The target, a bacterial glyoxalase-like domain: MKLTYTILYVNNVTDSVEFYQKAFGIKPRFIHESGDYAEMETGEVILAFCAHNLARNIIKKSYLKASRDQLIGSQISFEPHNLKEAYETALENGAKSVSPPEVKPWGWESAILMDLEGHIVEIAKEIEV

The starting design, a 69-residue minibinder: QLSRAEIKKILKEYIEENNVSPFSLLYMARAAYDEAKKSKNKKEEKLGYEIFSVAMDLFREDAEARAKQ

Folding the sequences together gives this model.
């Protein structure tokens, strides 16, 4: 079994695509003309966005939406080329800090951010010795 | 070359002839688009993108219909 893609359910797919481009430098690979679905160029595992209306038609059950006022218990993580530059760029482009860059006991530096809609995004990079 | 309507007709016929669900077709179309991107052939990539887009139309229509039941 392989993890092939992960999907964030969002209020606005177009806004999320633009946000991830500006905040994290991640380009789209597919944008559906309906505006309900998009995929980002994230390597082996594809990050996708799905509008709530489309998600409800698929799941057929209610779920709690992400928000910046109350975080939901999931996280995506990216490895940037330069952690400090990536953190600053993300904040300049509308990410909100949850935890600033911090060296962890396991030899990585990481920061925790909220995306546009309150989804948790980590950026982390191994410390060069 | 192929219009969006022509692609949709072909995909609907494929679904019917092969007894494939709209979801399975969408999954196959995404995999084919991944391969087209690797080929570095712009014509193949554009066609793969359009087929994936139309497969998504068919999947969305099916999901909406099922949600009304």
């Amino acid at each position: 079994m392989k993890l092939t893609y992960t999907i964030l359910y969002v209020n606005n797919v177009t806004d999320s695509v633009e946000f991830y481009q500006k905040a994290f430098g991640i380009k789209p690979r597919f944008i559906h003309e309906s505006g309900d679905y998009a995929e980002m160029e994230t390597g082996e595992v594809i990050l996708a966005f799905c509008a709530h209306n489309l998600a409800r038609n698929i799941i057929k059950k209610s779920y709690l939406k992400a928000s910046r006022d109350q975080l939901i218990g999931s996280q995506i993580s990216f490895e940037p080329h330069n952690l400090k530059e990536a953190y600053e760029t993300a904040l300049e482009n509308g990410a909100k800090s949850v935890s600033p860059p911090e060296v962890k006991p396991w030899g990585w530096e990481s920061a925790i951010l909220m995306d546009l809609e309150g989804h948790i995004v980590e950026i982390a990079k191994e410390i060069e010795v | 070359q192929l219009s969006r309507a022509e692609i949709k007709k072909i995909l609907k016929e494929y679904i019917e002839e092969n007894n494939v669900s709209p979801f399975s077709l969408l999954y196959m179309a995404r995999a084919a688009y991944d391969e087209a991107k690797k080929s570095k052939n712009k014509k193949e990539e554009k066609l793969g993108y359009e087929i994936f887009s139309v497969a998504m139309d068919l999947f969305r229509e099916d999901a909406e219909a099922r949600a009304k039941q």

The site centred on the target's strand residues Arg29, Phe30 and Ile31 and the following loop, which carried His32, Glu33, Ser34 and Asp36. Strand residues Tyr5, Tyr37 and Glu39, loop residues Glu41 and Lys60, and a helical patch of Leu54, Asn57 and Ile58 completed the surface. The binder met it mainly with its second and third helices, while its first helix contributed Arg4.

Every structure and every effect on binding described here was predicted by computer, not measured. In each round, replacements were made in the incumbent, the best design so far, and the variant was compared with it.

## Round 1: K37R+Y49D

The binder's Lys37 formed a salt bridge with target Glu41, while its Tyr49 rested on target Phe30 and hydrogen-bonded to the backbone of Ile31. With both replaced, the modelled interaction got much weaker. The variant could not be placed reliably, so contacts offered no explanation. Losing the aromatic ring was a plausible cause, but the two replacements were not separated.

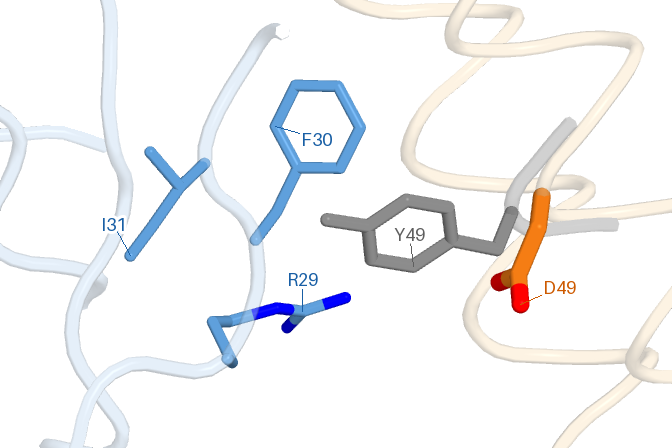
Y49D beside target Arg29, Phe30 and Ile31, with the old side chain in gray, the new one in orange and target residues in blue. Throughout, dashed lines are the polar contacts of just the one model drawn; the text follows the consensus of the predictions, so the two can differ.

## Round 2: M56F

Met56, on the binder's third helix, lay against target His32 and Tyr37. Phenylalanine strengthened the modelled interaction, and this variant became the incumbent. Phe56 kept both partners and also reached target Leu54, while binder Arg66 gained a backbone hydrogen bond with target Lys60. The broader, stiffer side chain probably filled this largely aromatic patch better.

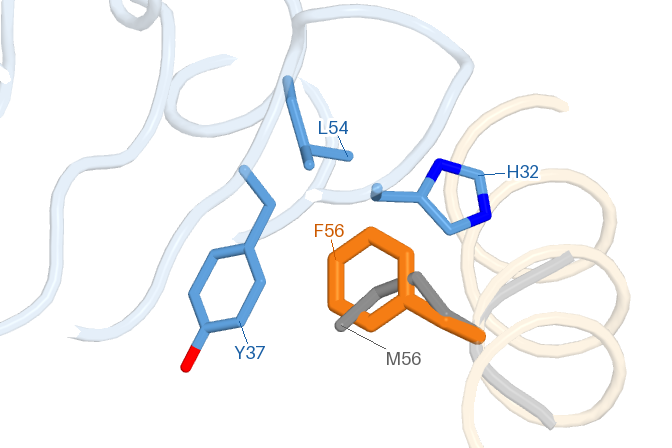
M56F among target His32, Tyr37 and Leu54.

## Round 3: F59I

One helical turn along, binder Phe59 leaned on target Ile58. Isoleucine left the modelled interaction much weaker. Ile59 found no lasting partner, binder Arg30 lost a hydrogen bond to target Tyr37, and binder Ala67 parted from target Asn57. Hydrophobic character alone was apparently insufficient, perhaps because the shorter, branched side chain could not span the gap.

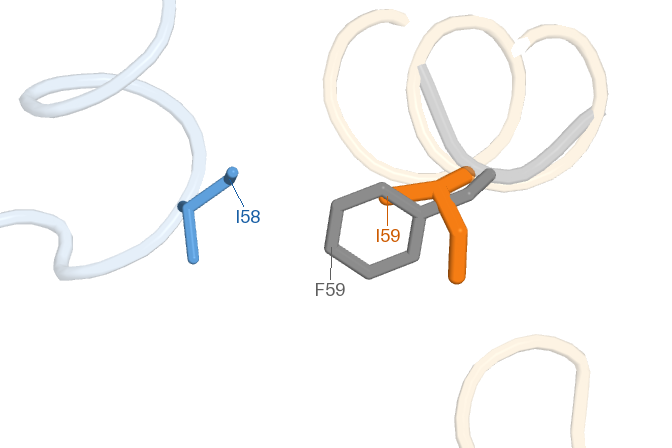
F59I opposite target Ile58.

## Round 4: Y49N

This replacement changed only Tyr49, the third-helix residue that touched target Phe30 and bonded to the Ile31 backbone. The modelled interaction weakened sharply. Asn49 still met Phe30 but lacked the hydrogen bond, and new contacts from binder Tyr33 to target Phe30 and binder Lys37 to target Arg29 did not compensate. Asparagine can donate hydrogen bonds, but it was probably too short to make this one.

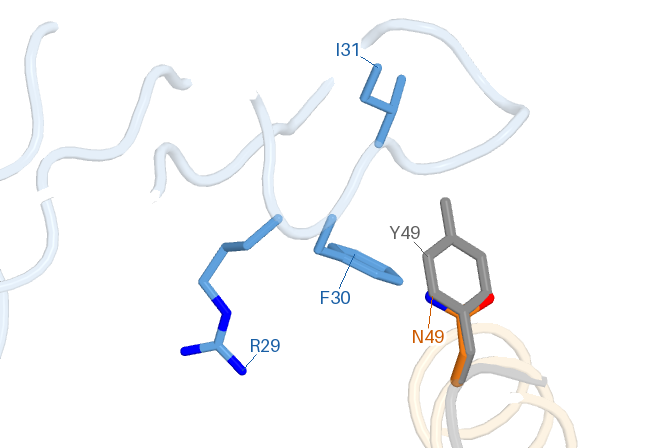
Y49N with target Arg29, Phe30 and Ile31.

## Round 5: F59P+A63E

In the binder's third helix, Phe59 contacted target Ile58, and Ala63 only grazed target Asn57 and Ile58. The pair of replacements made the modelled interaction far weaker. No dependable binding arrangement emerged. Proline lacks the backbone NH that a helix needs and may have distorted this one, although the glutamate could also have contributed.

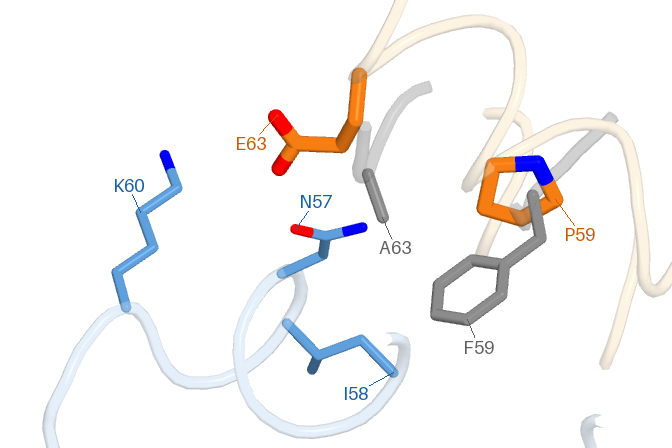
F59P+A63E laid onto the earlier design's pose, near target Asn57, Ile58 and Lys60.

## Round 6: Y49I+A67E

Binder Tyr49 engaged target Phe30 and Ile31, while Ala67, near the end of the same helix, sat against target Asn57. A much weaker modelled interaction followed their replacement. The binder's position was too uncertain for contacts to be read. Isoleucine offered neither tyrosine's ring nor its hydroxyl, a likely cost, but the share due to Glu67 remained unknown.

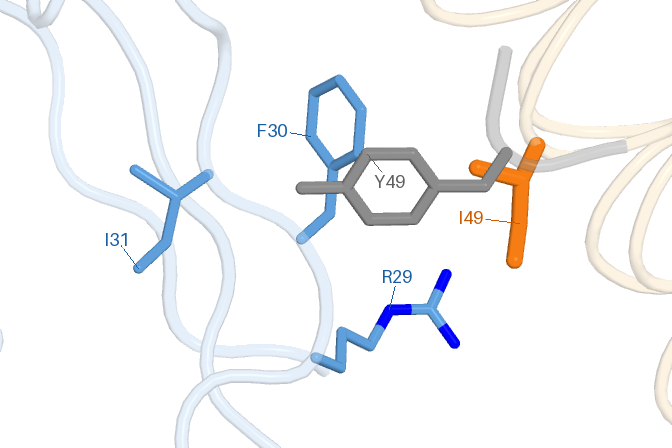
Y49I next to target Arg29, Phe30 and Ile31.

## Round 7: F23W+D57S

Phe23, in the binder's second helix, had no persistent contact with the target. Asp57, in the third, hydrogen-bonded to target His32 but lay close to the similarly negative Glu33. The modelled interaction got stronger, and both replacements joined M56F in the incumbent.

Ser57 kept a hydrogen bond to His32 and added a backbone one, whereas Trp23 still had no regular partner. The bond between binder Arg66 and target Lys60 disappeared. Relief of charge repulsion seemed the likeliest explanation, though an indirect effect of tryptophan could not be excluded.

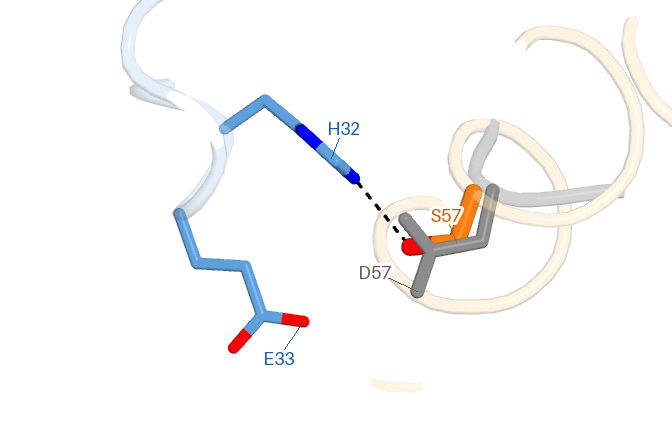
D57S beside target His32 and Glu33.

## Round 8: Y33R

Tyr33, on the binder's second helix, lay along target Arg29 and hydrogen-bonded to its backbone. With arginine there, the modelled interaction got weaker. Arg33 bonded to target Tyr5 and formed a salt bridge with Glu39, but brought positive charge close to Arg29. Meanwhile, binder Arg30 lost its links to target Tyr37 and Glu39, and binder Tyr49 lost its bond to Ile31. The new salt bridge seemed to come at the expense of an existing network.

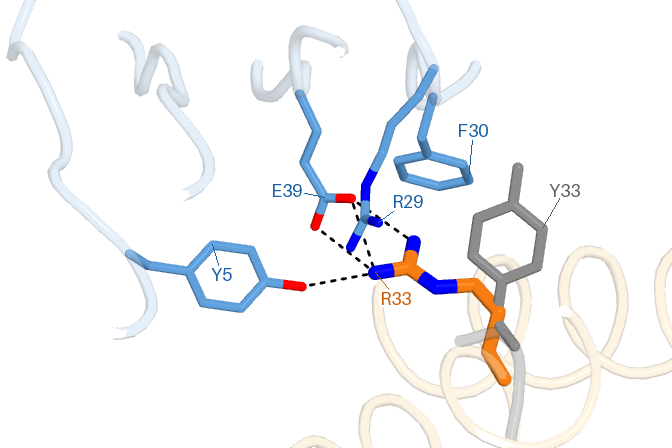
Y33R among target Tyr5, Arg29, Phe30 and Glu39.

## Round 9: R60K

From the third helix, binder Arg60 touched target Ser34 and paired with Asp36. Lysine left the modelled interaction about the same, so the incumbent stayed. Lys60 preserved the salt bridge and lay against both residues, suggesting that either long, positive side chain could serve this loop.

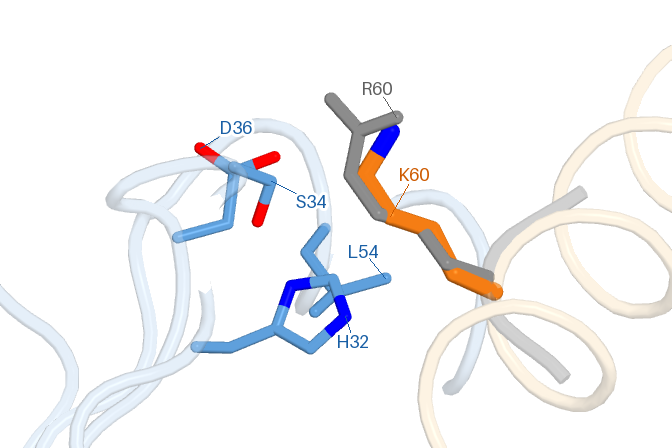
R60K with target His32, Ser34, Asp36 and Leu54.

## Round 10: S53Q+A67L

Ser53, in the binder's third helix, touched target Phe30 and shared a backbone hydrogen bond with His32, while binder Ala67 met target Asn57. The modelled interaction hardly changed, and neither replacement was kept. Gln53 added contact with His32 and hydrogen bonds to the backbone of target Ile31 and Glu33, and Leu67 stayed on Asn57. The contacts did not explain the lack of gain; glutamine's flexibility or the leucine might have offset the new bonds.

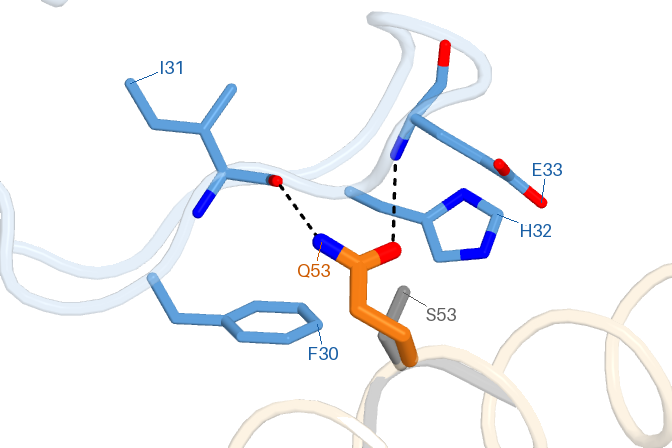
S53Q along target Phe30, Ile31, His32 and Glu33.

## Round 11: D34E+F56P

Binder Asp34, in the second helix, formed a salt bridge with target Arg29, and binder Phe56 nestled among target His32, Tyr37 and Leu54. Replacing both greatly weakened the modelled interaction. No trustworthy complex was predicted. Proline removed a well-placed ring and probably disrupted the third helix, although the longer acid at position 34 was not tested alone.

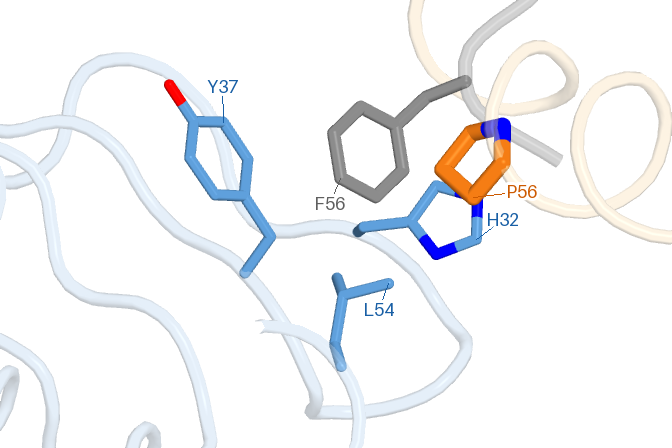
F56P laid onto the earlier design's pose, with target His32, Tyr37 and Leu54.

## Round 12: Y49H

Histidine put a different ring in place of binder Tyr49, the partner of target Phe30 and the Ile31 backbone. The modelled interaction came out weaker. Like asparagine, His49 maintained contact with Phe30 but missed the hydrogen bond. The position appeared to favor tyrosine's particular combination of a large ring and a far-reaching hydroxyl.

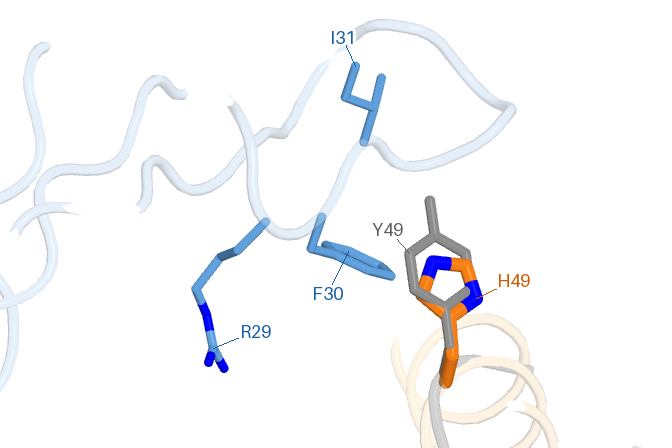
Y49H near target Arg29, Phe30 and Ile31.

## Round 13: S53N

Binder Ser53, which contacted target Phe30 and had a backbone hydrogen bond with His32, was now replaced on its own. Asparagine made the modelled interaction stronger and was carried into the incumbent.

Asn53 retained those contacts, settled against His32, and hydrogen-bonded to the backbone of target Ile31 and Glu33. Binder Ser57 also gained a bond to Glu33, and binder Arg66 regained its bond with target Lys60. An amide can both donate and accept hydrogen bonds, which probably suited this exposed backbone. Glutamine had reached the same partners without a gain, so asparagine's shorter chain may have mattered, though A67L clouded that comparison.

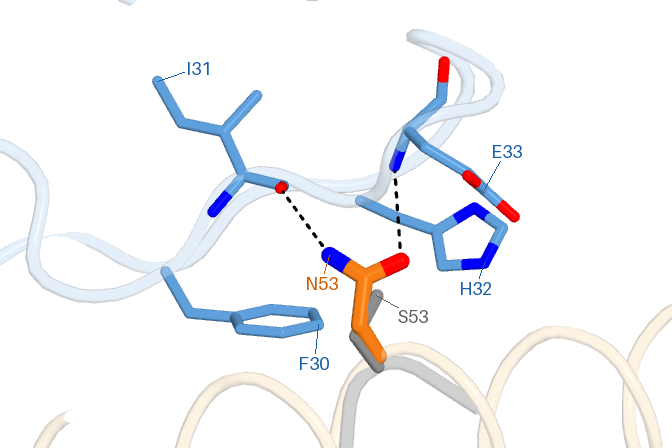
S53N along target Phe30, Ile31, His32 and Glu33.

## Round 14: R60Y

In this incumbent, Arg60 lay against target Ser34 and Leu54 and formed a salt bridge with Asp36. The modelled interaction held roughly steady with tyrosine, which was not adopted. Tyr60 touched all three residues and hydrogen-bonded to Asp36. Positive charge therefore seemed dispensable when a large side chain supplied a hydrogen bond instead.

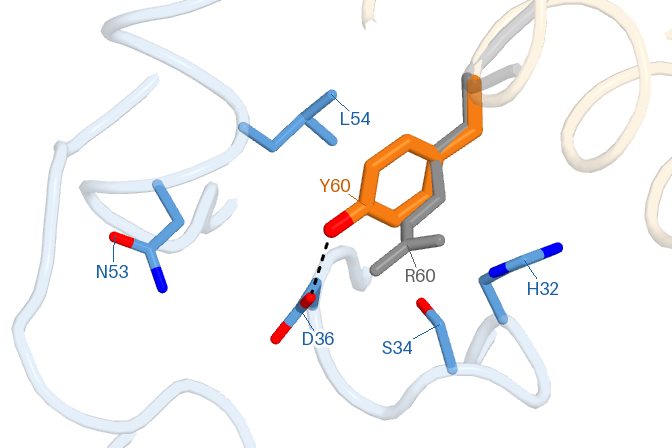
R60Y with the target's His32, Ser34, Asp36, Asn53 and Leu54.

## Round 15: N53H+E64K

Binder Asn53 engaged the target from Phe30 to Glu33, whereas Glu64, farther along the helix, merely brushed target Asn57. There was no appreciable change in the modelled interaction, and the incumbent remained. His53 lay against Phe30, His32 and Glu33, keeping bonds to the latter two but losing the one to Ile31. Lys64 stayed marginal. Binder Ser57 lost its Glu33 bond and its backbone bond with His32, and binder Arg66 lost its bond with Lys60. The ring's broader contact may have balanced these losses.

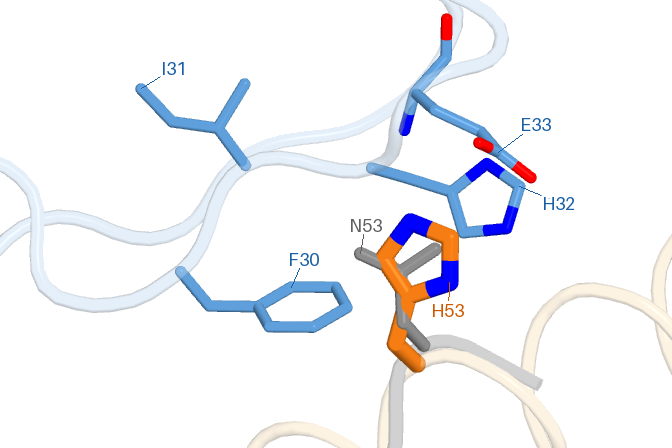
N53H beside target Phe30, Ile31, His32 and Glu33.

## Round 16: R4Y+D34P

Both original residues made salt bridges, binder Arg4 with target Glu33 and binder Asp34 with target Arg29. The modelled interaction became far weaker. Tyr4 simply rested on Glu33, and Pro34 scarcely reached Arg29. Binder Asn53 gained contacts with Glu33 but no longer lay against His32, while binder Tyr33 lost its packing against Arg29 and Ser57 its bond to Glu33. Lost charge pairs and a proline within the second helix were both plausible causes.

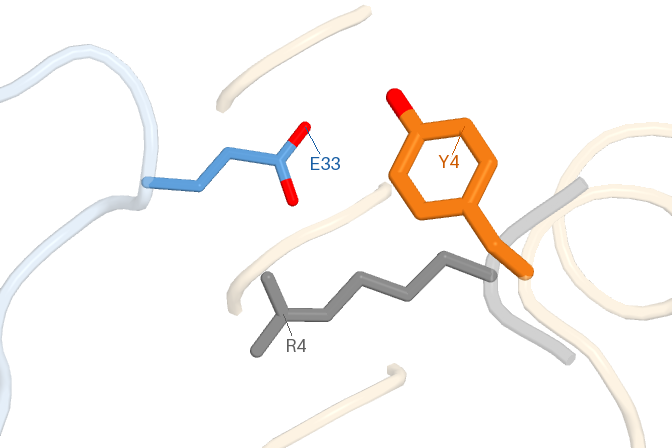
R4Y opposite target Glu33.

## Round 17: R30L+A63N

Arg30, on the binder's second helix, touched and hydrogen-bonded to target Tyr5 and formed a salt bridge with Glu39. Binder Ala63 sat against target Asn57. Together, the replacements weakened the modelled interaction by a wide margin. Leu30 still touched Tyr5 but made neither polar link, Asn63 met target Ile58 instead of Asn57, and binder Arg66 lost its bond with Lys60. Leaving Glu39 without its positive partner probably hurt, although Asn63 may have shared the blame.

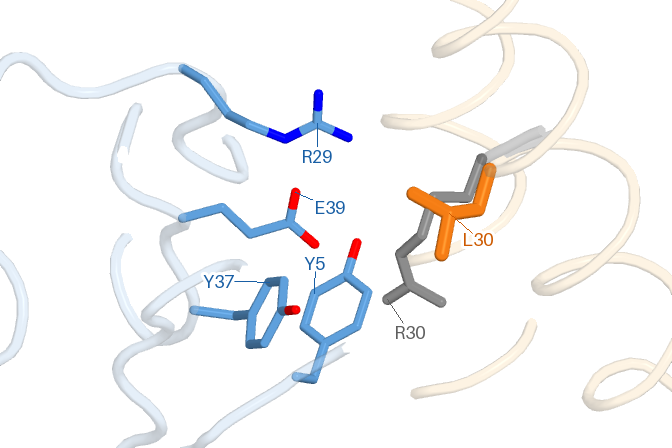
R30L among target Tyr5, Arg29, Tyr37 and Glu39.

## Round 18: S57N+R60M

Binder Ser57 hydrogen-bonded to target His32 and Glu33, while binder Arg60 touched target Ser34 and Leu54 and paired with Asp36. The modelled interaction got weaker. The new asparagine bonded to both of serine's partners but lacked the backbone bond with His32, and Met60 retained only Ser34. Unlike lysine and tyrosine, methionine offered Asp36 no polar partner, a possible cause that could not be separated from S57N.

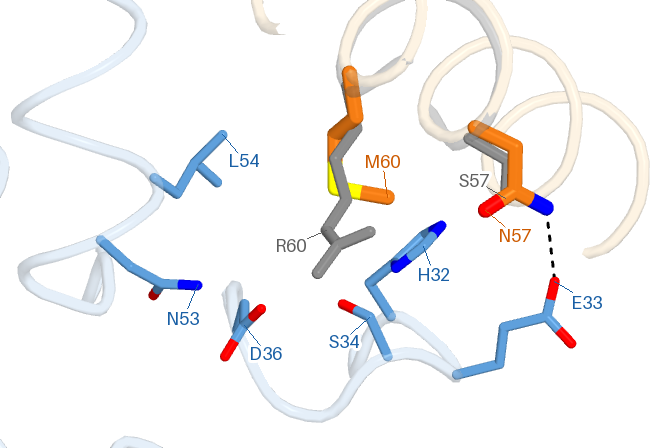
S57N+R60M with the target's His32, Glu33, Ser34, Asp36, Asn53 and Leu54.

## The resulting design

The best design was the incumbent from round 13, carrying F23W+S53N+M56F+D57S. Its modelled interaction was much stronger than the starting design's, and its interface was predicted with confidence.

Its sequence: QLSRAEIKKILKEYIEENNVSPWSLLYMARAAYDEAKKSKNKKEEKLGYEIFNVAFSLFREDAEARAKQ

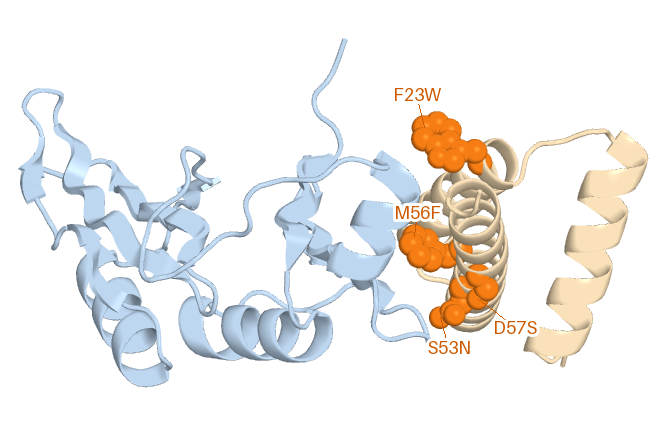
The whole final complex, with the target in pale blue, the binder in pale orange and the side chains of F23W+S53N+M56F+D57S as orange spheres.

## What the target wanted from a binder

The predictions favored an aromatic face on the binder's third helix: Tyr49 and Phe52 against target Phe30, Phe56 among target His32, Tyr37 and Leu54, and Phe59 on target Ile58. Tyr49 also bonded to the target backbone, and no substitute tried there matched it. Phe52 was never varied.

Between those rings, the predictions favored neutral hydrogen-bonding residues facing the target's His32 loop, with asparagine or perhaps histidine at binder position 53 and serine at 57. Position 60 accepted arginine, lysine or tyrosine, each able to donate a bond to target Asp36. Elsewhere, the favored design kept Tyr33 on target Arg29 and matched charges, pairing binder Arg4, Arg30, Asp34 and Lys37 with target Glu33, Glu39, Arg29 and Glu41, respectively. Those charged positions were changed only in paired replacements, so their individual importance remained uncertain.

The predictions argued against smaller side chains at binder positions 49 and 59 and against arginine at 33, beside target Arg29. More tentatively, they disfavored an acid at 57 near target Glu33, the loss of existing salt bridges without a polar substitute, and proline within either of the main binding helices.